The target was a bacterial thioredoxin family protein, possibly a single domain of it. The site comprised two helical stretches rich in charged residues and a loop with exposed backbone.

Target sequence: MPEEETGPVIKILGPGCPNCRRLEELVMEVLAELNLAVAVETVKDINEIAAHGVFGTPALIINKEIKVMGKVPGREALKEWLSGLHA

Starting nanobody (VHH) sequence: QVQLQESGGGLVQAGGSLRLSCAASGSVSYIWETGWYRQAPGKQRELLASINFLGGTDYADSVKDRFTISRDNAKNTVYLQINSLKPEDTAVYYCNSDINDDYYGDEPYWGQGTQVTVSS

Here is the predicted structure of the unmutated complex.
Amino acid sequence: MPEEETGPVIKILGPGCPNCRRLEELVMEVLAELNLAVAVETVKDINEIAAHGVFGTPALIINKEIKVMGKVPGREALKEWLSGLHA
Amino acid sequence: QVQLQESGGGLVQAGGSLRLSCAASGSVSYIWETGWYRQAPGKQRELLASINFLGGTDYADSVKDRFTISRDNAKNTVYLQINSLKPEDTAVYYCNSDINDDYYGDEPYWGQGTQVTVSS
């Protein structure tokens, strides 16, 4: 079985609000700190966001699991979640 | 837990200057934006200046010639230099910061305020 998934491991859902941009910044900064080269998808279309079952933005999905909704998580909490992506 | 603390207020003669400090302490991972506000008795709190994490600044027209906002990321401190002070600048000065707590995430925080009194 291939090591890589066919879709992105990380999804950031939000229509481009200031908190959405802040989440994007934290995710990219932590990925760089951890030296992780994982795919990050940004979903900005309102209908697609709703189809993921989230009711608040920004939302963060890691390995198809909703980690946070309607809030930018703490940087250290995010780091713990992303550290689990090391193979 | 995160706390904000203002300092640098006091009594000063008209035409004088003060440097106000807004120091964040505790489990601070990131400061996204800090605004300096003031409120005189019986008046609404007004925004004077703001600075974001990219260094972008914005000023109220009433103070842009006299006030300068700056930051020191190493100290988690934002400064407001207030020059050419007038009696109408007399107020309690507050800082408000959007701060990422290590585990709690983003929250807004207010300081307790520092009094600036300008005598003629």

Numbering ran sequentially along each chain, without an antibody scheme. All structures were predicted, and each mutation's effect was inferred from the modelled interface, not measured.

At the start, the binder's CDR1 and CDR2 lay against target R22, E25, L26 and R75. CDR3 also reached target R22, and followed the loop around V72 to G74 into the helix carrying E76.

## Mutant 1

E to R at position 33 (CDR1), with Y to E at 103 and D to P at 106 (CDR3), was predicted to diminish binding. No reliable complex emerged. Binder E33 had formed a salt bridge with target R22, Y103 a hydrogen bond with target E80, and D106 a backbone bond with target V72. Charge repulsion or proline's missing amide hydrogen could have been responsible.

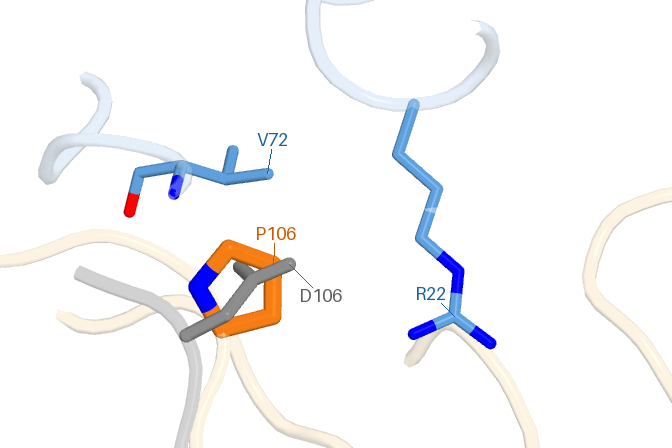
D to P at position 106, overlaid on the parent pose, with the old side chain gray, the new one orange, and target R22 and V72 blue. Each close-up shows one of several predicted models, with close polar atoms joined by dashes; the description keeps to bonds found in a majority of the models.

## Mutant 2

With D to Y at position 98, N to F at 100 and Y to F at 103, all in CDR3, computed binding went down. The binder's placement became uncertain, perhaps because it lost the polar groups linking D98 to target R22, N100 to the target backbone at P73 and R75, and Y103 to target E80.

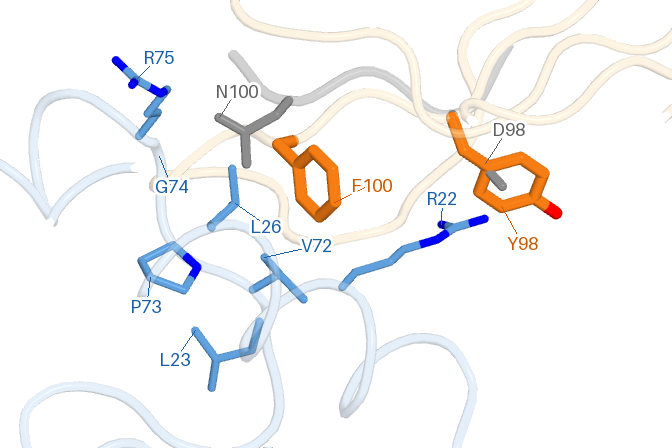
N to F at position 100 and D to Y at 98, overlaid on the parent pose near target R22, P73 and R75.

## Mutant 3

L to R at position 54 (CDR2) and D to N at 106 (CDR3) were predicted to boost binding. Binder L54 had lacked a steady partner, whereas R54 formed a salt bridge with target E25. N106 kept the backbone bond and packing with target V72, and binder Y30 settled against target E29. The new charge pair plausibly helped, although neither mutation was tested alone. This became the parent sequence.

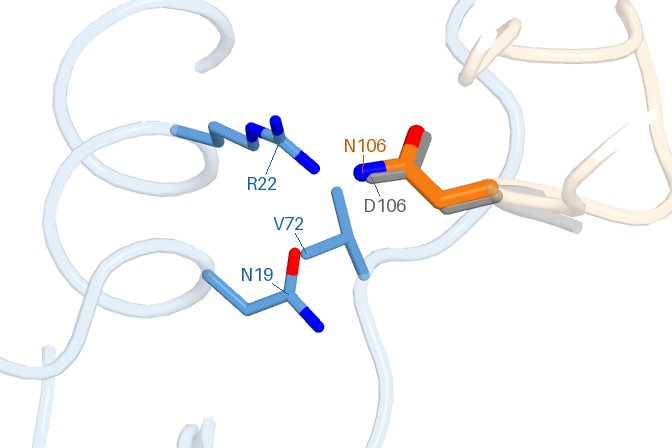
D to N at position 106, with target N19, R22 and V72.

## Mutant 4

After Y to A at position 30 (CDR1) and N to Q at 100 (CDR3), predicted affinity decreased sharply. No dependable structure resulted. Alanine could not reproduce Y30's packing and hydrogen bond with target E29, and glutamine may have been too long for N100's bonds to the target backbone.

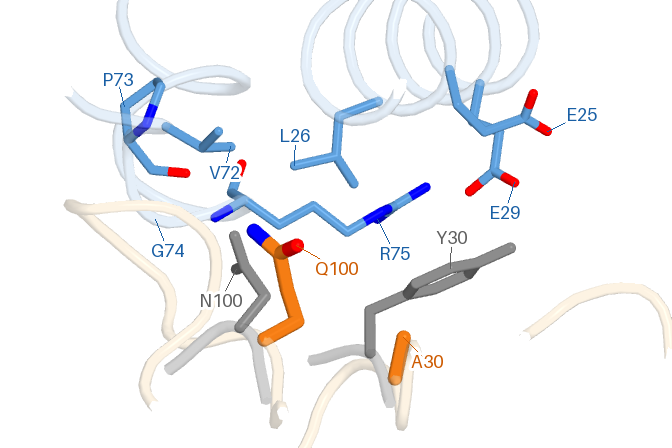
N to Q at position 100 and Y to A at 30, overlaid on the parent pose near target E29, P73 and R75.

## Mutant 5

R to D at position 54 (CDR2), with Y to L at 103 and Y to I at 104 (CDR3), was predicted to destabilize the complex greatly. The binding mode was unresolved. Aspartate could have repelled target E25, formerly R54's partner, and leucine lacked Y103's hydroxyl for target E80. Binder Y104 had made a backbone hydrogen bond with target K71.

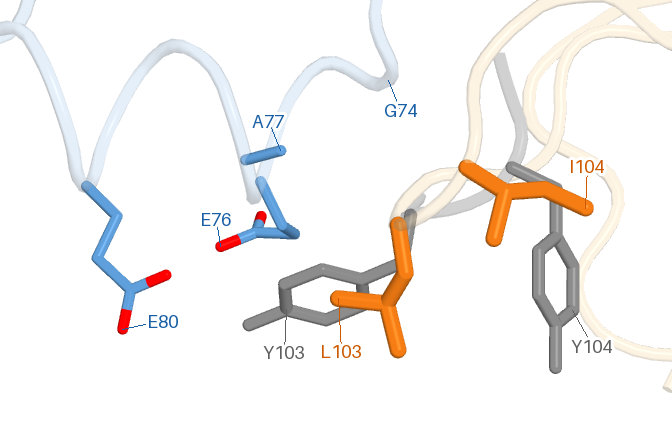
Y to L at position 103 and Y to I at 104, with target E76, A77 and E80.

## Mutant 6

S to L at position 29 (CDR1) was expected to reduce affinity severely. Serine had rested against target R75, and the mutant could not be placed reliably, suggesting little room for a larger side chain.

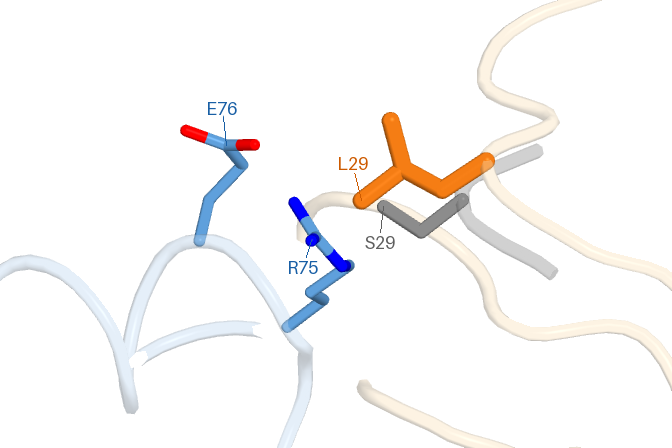
S to L at position 29, overlaid on the parent pose near target R75 and E76.

## Mutant 7

S to N at position 29, F to M at 53 and G to T at 105, one in each CDR, sent computed binding far down. No convincing complex formed. Binder S29 had leaned on target R75 and F53 on target E25, while G105 had only grazed the target loop. Crowding or lost aromatic packing might have contributed.

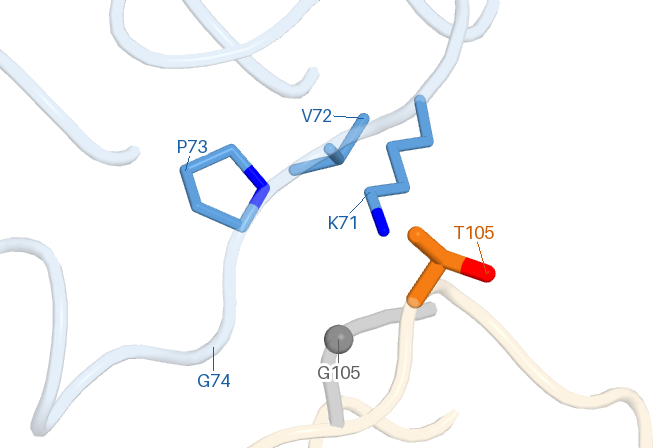
G to T at position 105, with target K71 through G74.

## Mutant 8

On its own, G to E at position 105 (CDR3) was predicted to diminish binding greatly, leaving no clear binding mode. Glycine's faint contact with target V72, P73 and G74 did not explain so large a loss. Its size or backbone flexibility may have let CDR3 lie close.

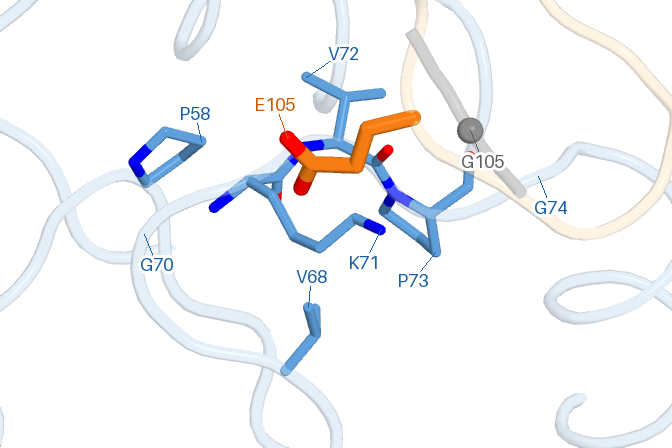
G to E at position 105, overlaid on the parent pose near target G70 through G74.

## Mutant 9

With Y to E at position 30 (CDR1) and G to L at 105 (CDR3), predicted affinity decreased steeply. The geometry was uncertain, but an acid replacing Y30 could have repelled target E29, and leucine may have crowded the target loop that glycine had skimmed.

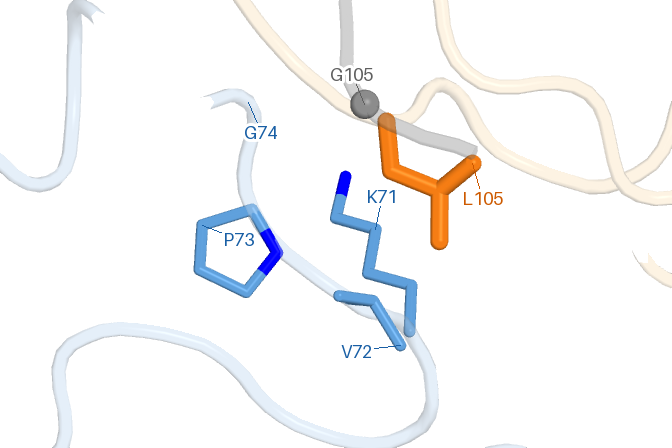
G to L at position 105, with target K71 through G74.

## Mutant 10

D to N at position 102 and Y to F at 103, both in CDR3, were predicted to destabilize the complex. Binder N102 kept backbone bonds with target R75 and E76 but lost the one with A77. Binder F103 still touched target E76, but no longer met A77 or bonded to E80. Either mutation could have loosened the hold on this helix.

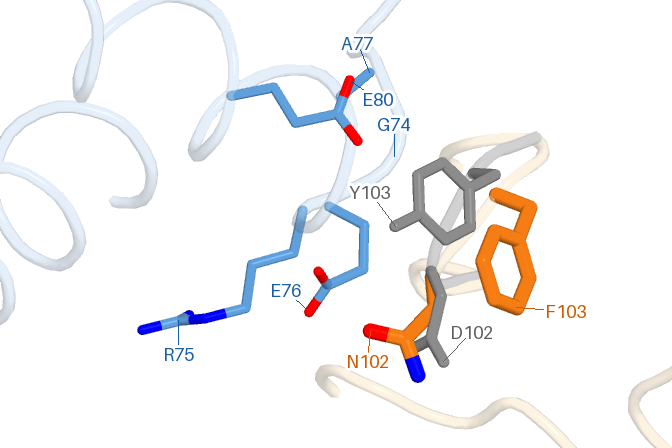
D to N at position 102 and Y to F at 103, with target R75, E76, A77 and E80.

## Mutant 11

F to H at position 53 (CDR2), with N to T at 100 and N to Y at 106 (CDR3), was expected to reduce affinity greatly. No trustworthy arrangement was found. The old residues had engaged target E25, the P73 and R75 backbone, and V72, respectively. Threonine's shorter reach or tyrosine's bulk may have interfered.

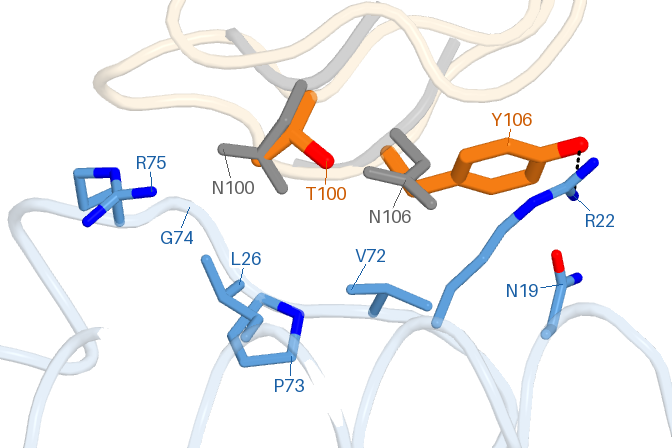
N to Y at position 106 and N to T at 100, with target N19, V72, P73 and R75.

## Mutant 12

When N to Y at position 106 (CDR3) was tried alone, computed binding went down sharply, and the binder again lacked a clear placement. This mutation could therefore have accounted for the previous loss. The ring probably did not fit where asparagine had nestled against target V72 and paired with its backbone.

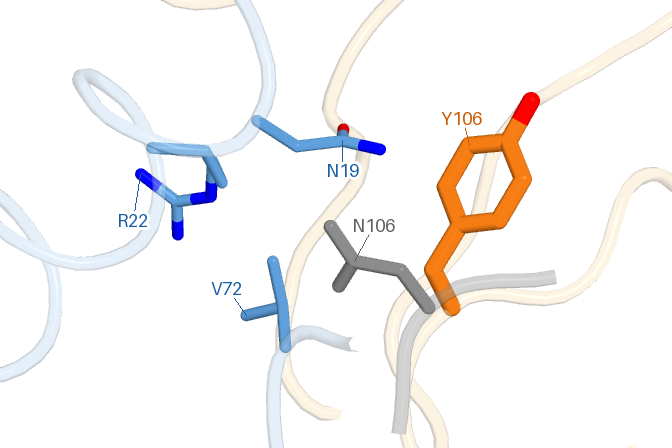
N to Y at position 106, with target N19, R22 and V72.

## Mutant 13

In CDR3, D to S at position 102 and Y to P at 104 were predicted to destabilize the complex severely. The new contacts could not be established. Binder D102 had made backbone bonds with target R75 through A77, and Y104 with target K71, so proline may have distorted a stretch that relied on its main chain.

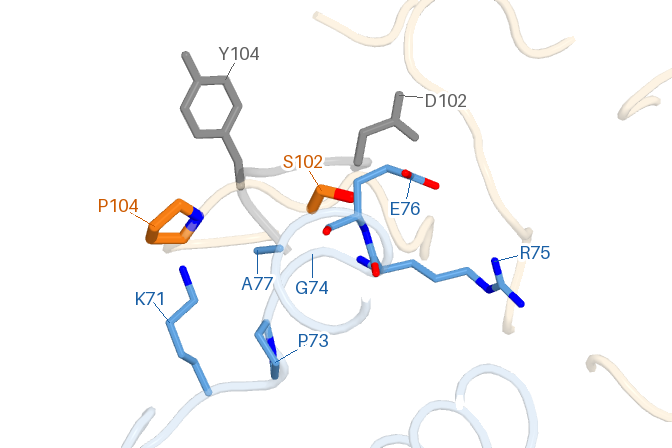
D to S at position 102 and Y to P at 104, overlaid on the parent pose near target K71, R75 and E76.

## Mutant 14

D to E at position 98 (CDR3) was expected to enhance affinity. The longer acid gave up the salt bridge with target R22 and found no steady partner. Binder W32 gained contacts with target P18 and N19, Y30 moved from target E29 to R22, and S29 left target R75. These shifts did not clearly explain the gain. The mutation joined the parent sequence.

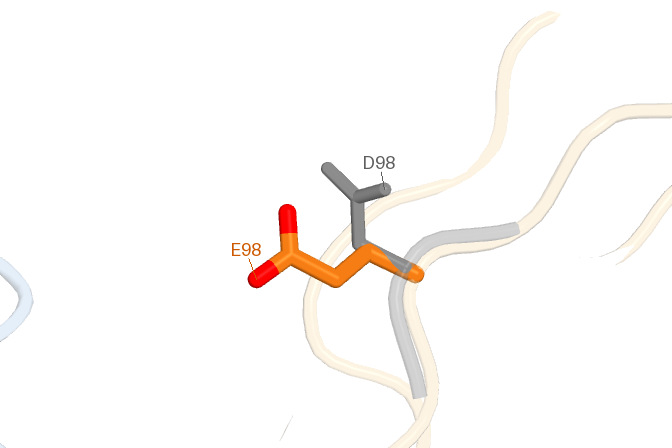
D to E at position 98, with the old binder overlaid on the new pose and no target residue near enough to draw.

## Mutant 15

With Y to I at position 30 (CDR1), plus D to Y at 102 and Y to F at 103 (CDR3), predicted affinity increased. Binder D102 had sat near the like-charged target E76. Y102 packed against target R75 and E76 and kept its backbone bonds to both, though not to A77. Relief of repulsion may have helped, but no mutation was isolated.

Binder I30 left target R22 and only brushed E29 and R75, while F103 retained just its packing against target E76. Binder S29 returned to target R75 with a hydrogen bond, and W32 traded target P18 and N19 for E25. All three mutations entered the parent sequence.

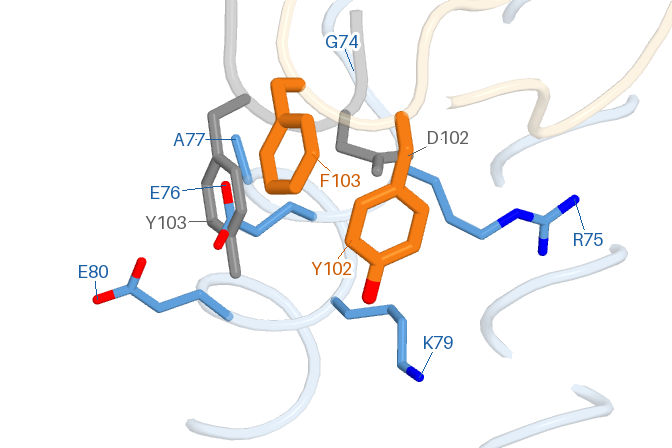
D to Y at position 102 and Y to F at 103, with target R75, E76, A77 and E80.

## Mutant 16

S to I at position 29 (CDR1) was predicted to diminish binding drastically, and no credible complex remained. Isoleucine could not replace serine's hydroxyl beside target R75 and, like leucine, was probably too bulky.

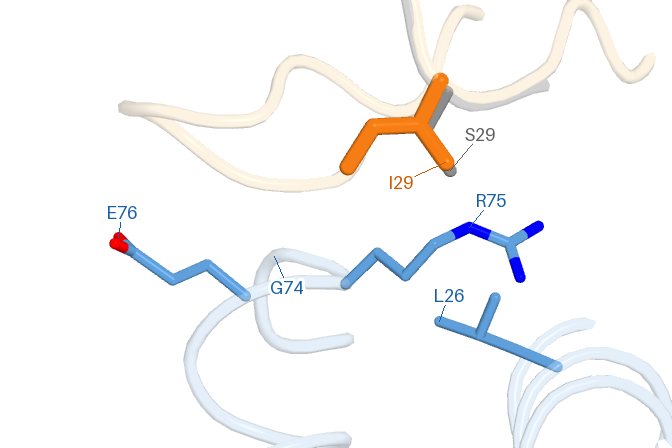
S to I at position 29, overlaid on the parent pose near target L26 and R75.

## Mutant 17

D to G at position 101 and Y to L at 102, both in CDR3, drove computed binding far down. Binder G101 gained a backbone bond with target R75, which D101 had hardly touched. Binder L102 kept the backbone bonds but lost tyrosine's packing against target R75 and E76, and binder S29 and N100 lost their hydrogen bonds to target R75. The losses apparently outweighed the gain.

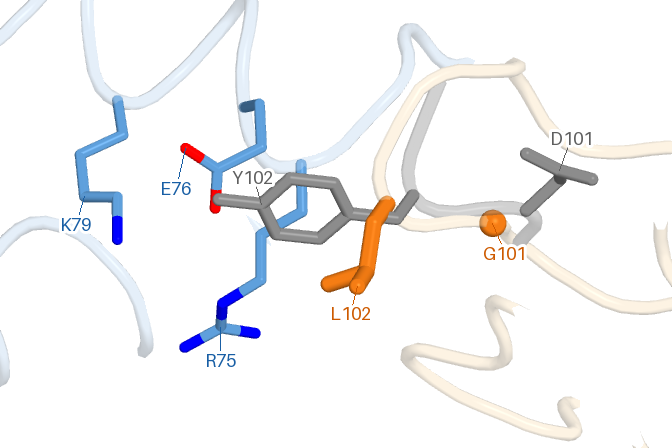
Y to L at position 102 and D to G at 101, with target R75, E76 and K79.

## What the predictions favored

Mutant 15 was the best design, with a confidently modelled interface and predicted binding far above the start. It carried I30, R54, E98, Y102, F103 and N106.

Final sequence: QVQLQESGGGLVQAGGSLRLSCAASGSVSIIWETGWYRQAPGKQRELLASINFRGGTDYADSVKDRFTISRDNAKNTVYLQINSLKPEDTAVYYCNSEINDYFYGNEPYWGQGTQVTVSS

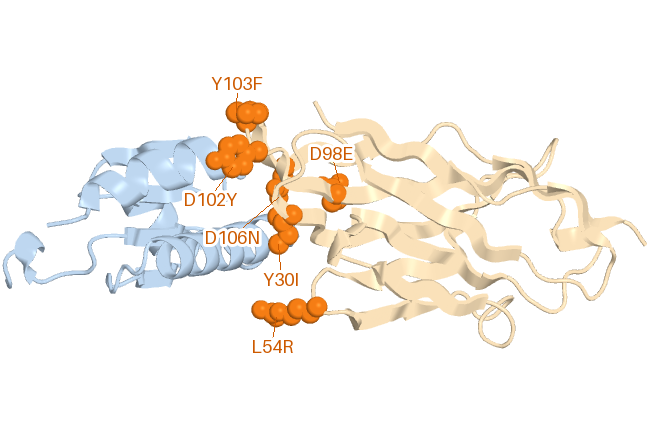
The final complex, with the target pale blue, the binder pale orange and the side chains that differ from the start as orange spheres.

Along the target helix bearing R22, E25 and L26, the predictions favored aromatic packing from binder W32 and F53, together with complementary charges: E33 for target R22 and R54 for target E25. Along target V72 to E76, they favored hydrogen bonds to the backbone from binder N100, Y102 and N106, with rings at 102 and 103 covering target E76. Binder N106 also bonded to target N19.

The predictions favored keeping the binder compact at three positions: serine at 29, glycine at 105 and a small polar residue at 106. Larger replacements there were each enough to cut computed binding sharply. Charge reversals at 33 or 54, replacement of N100 and prolines in CDR3 also looked worth avoiding, although these were tried only alongside other mutations.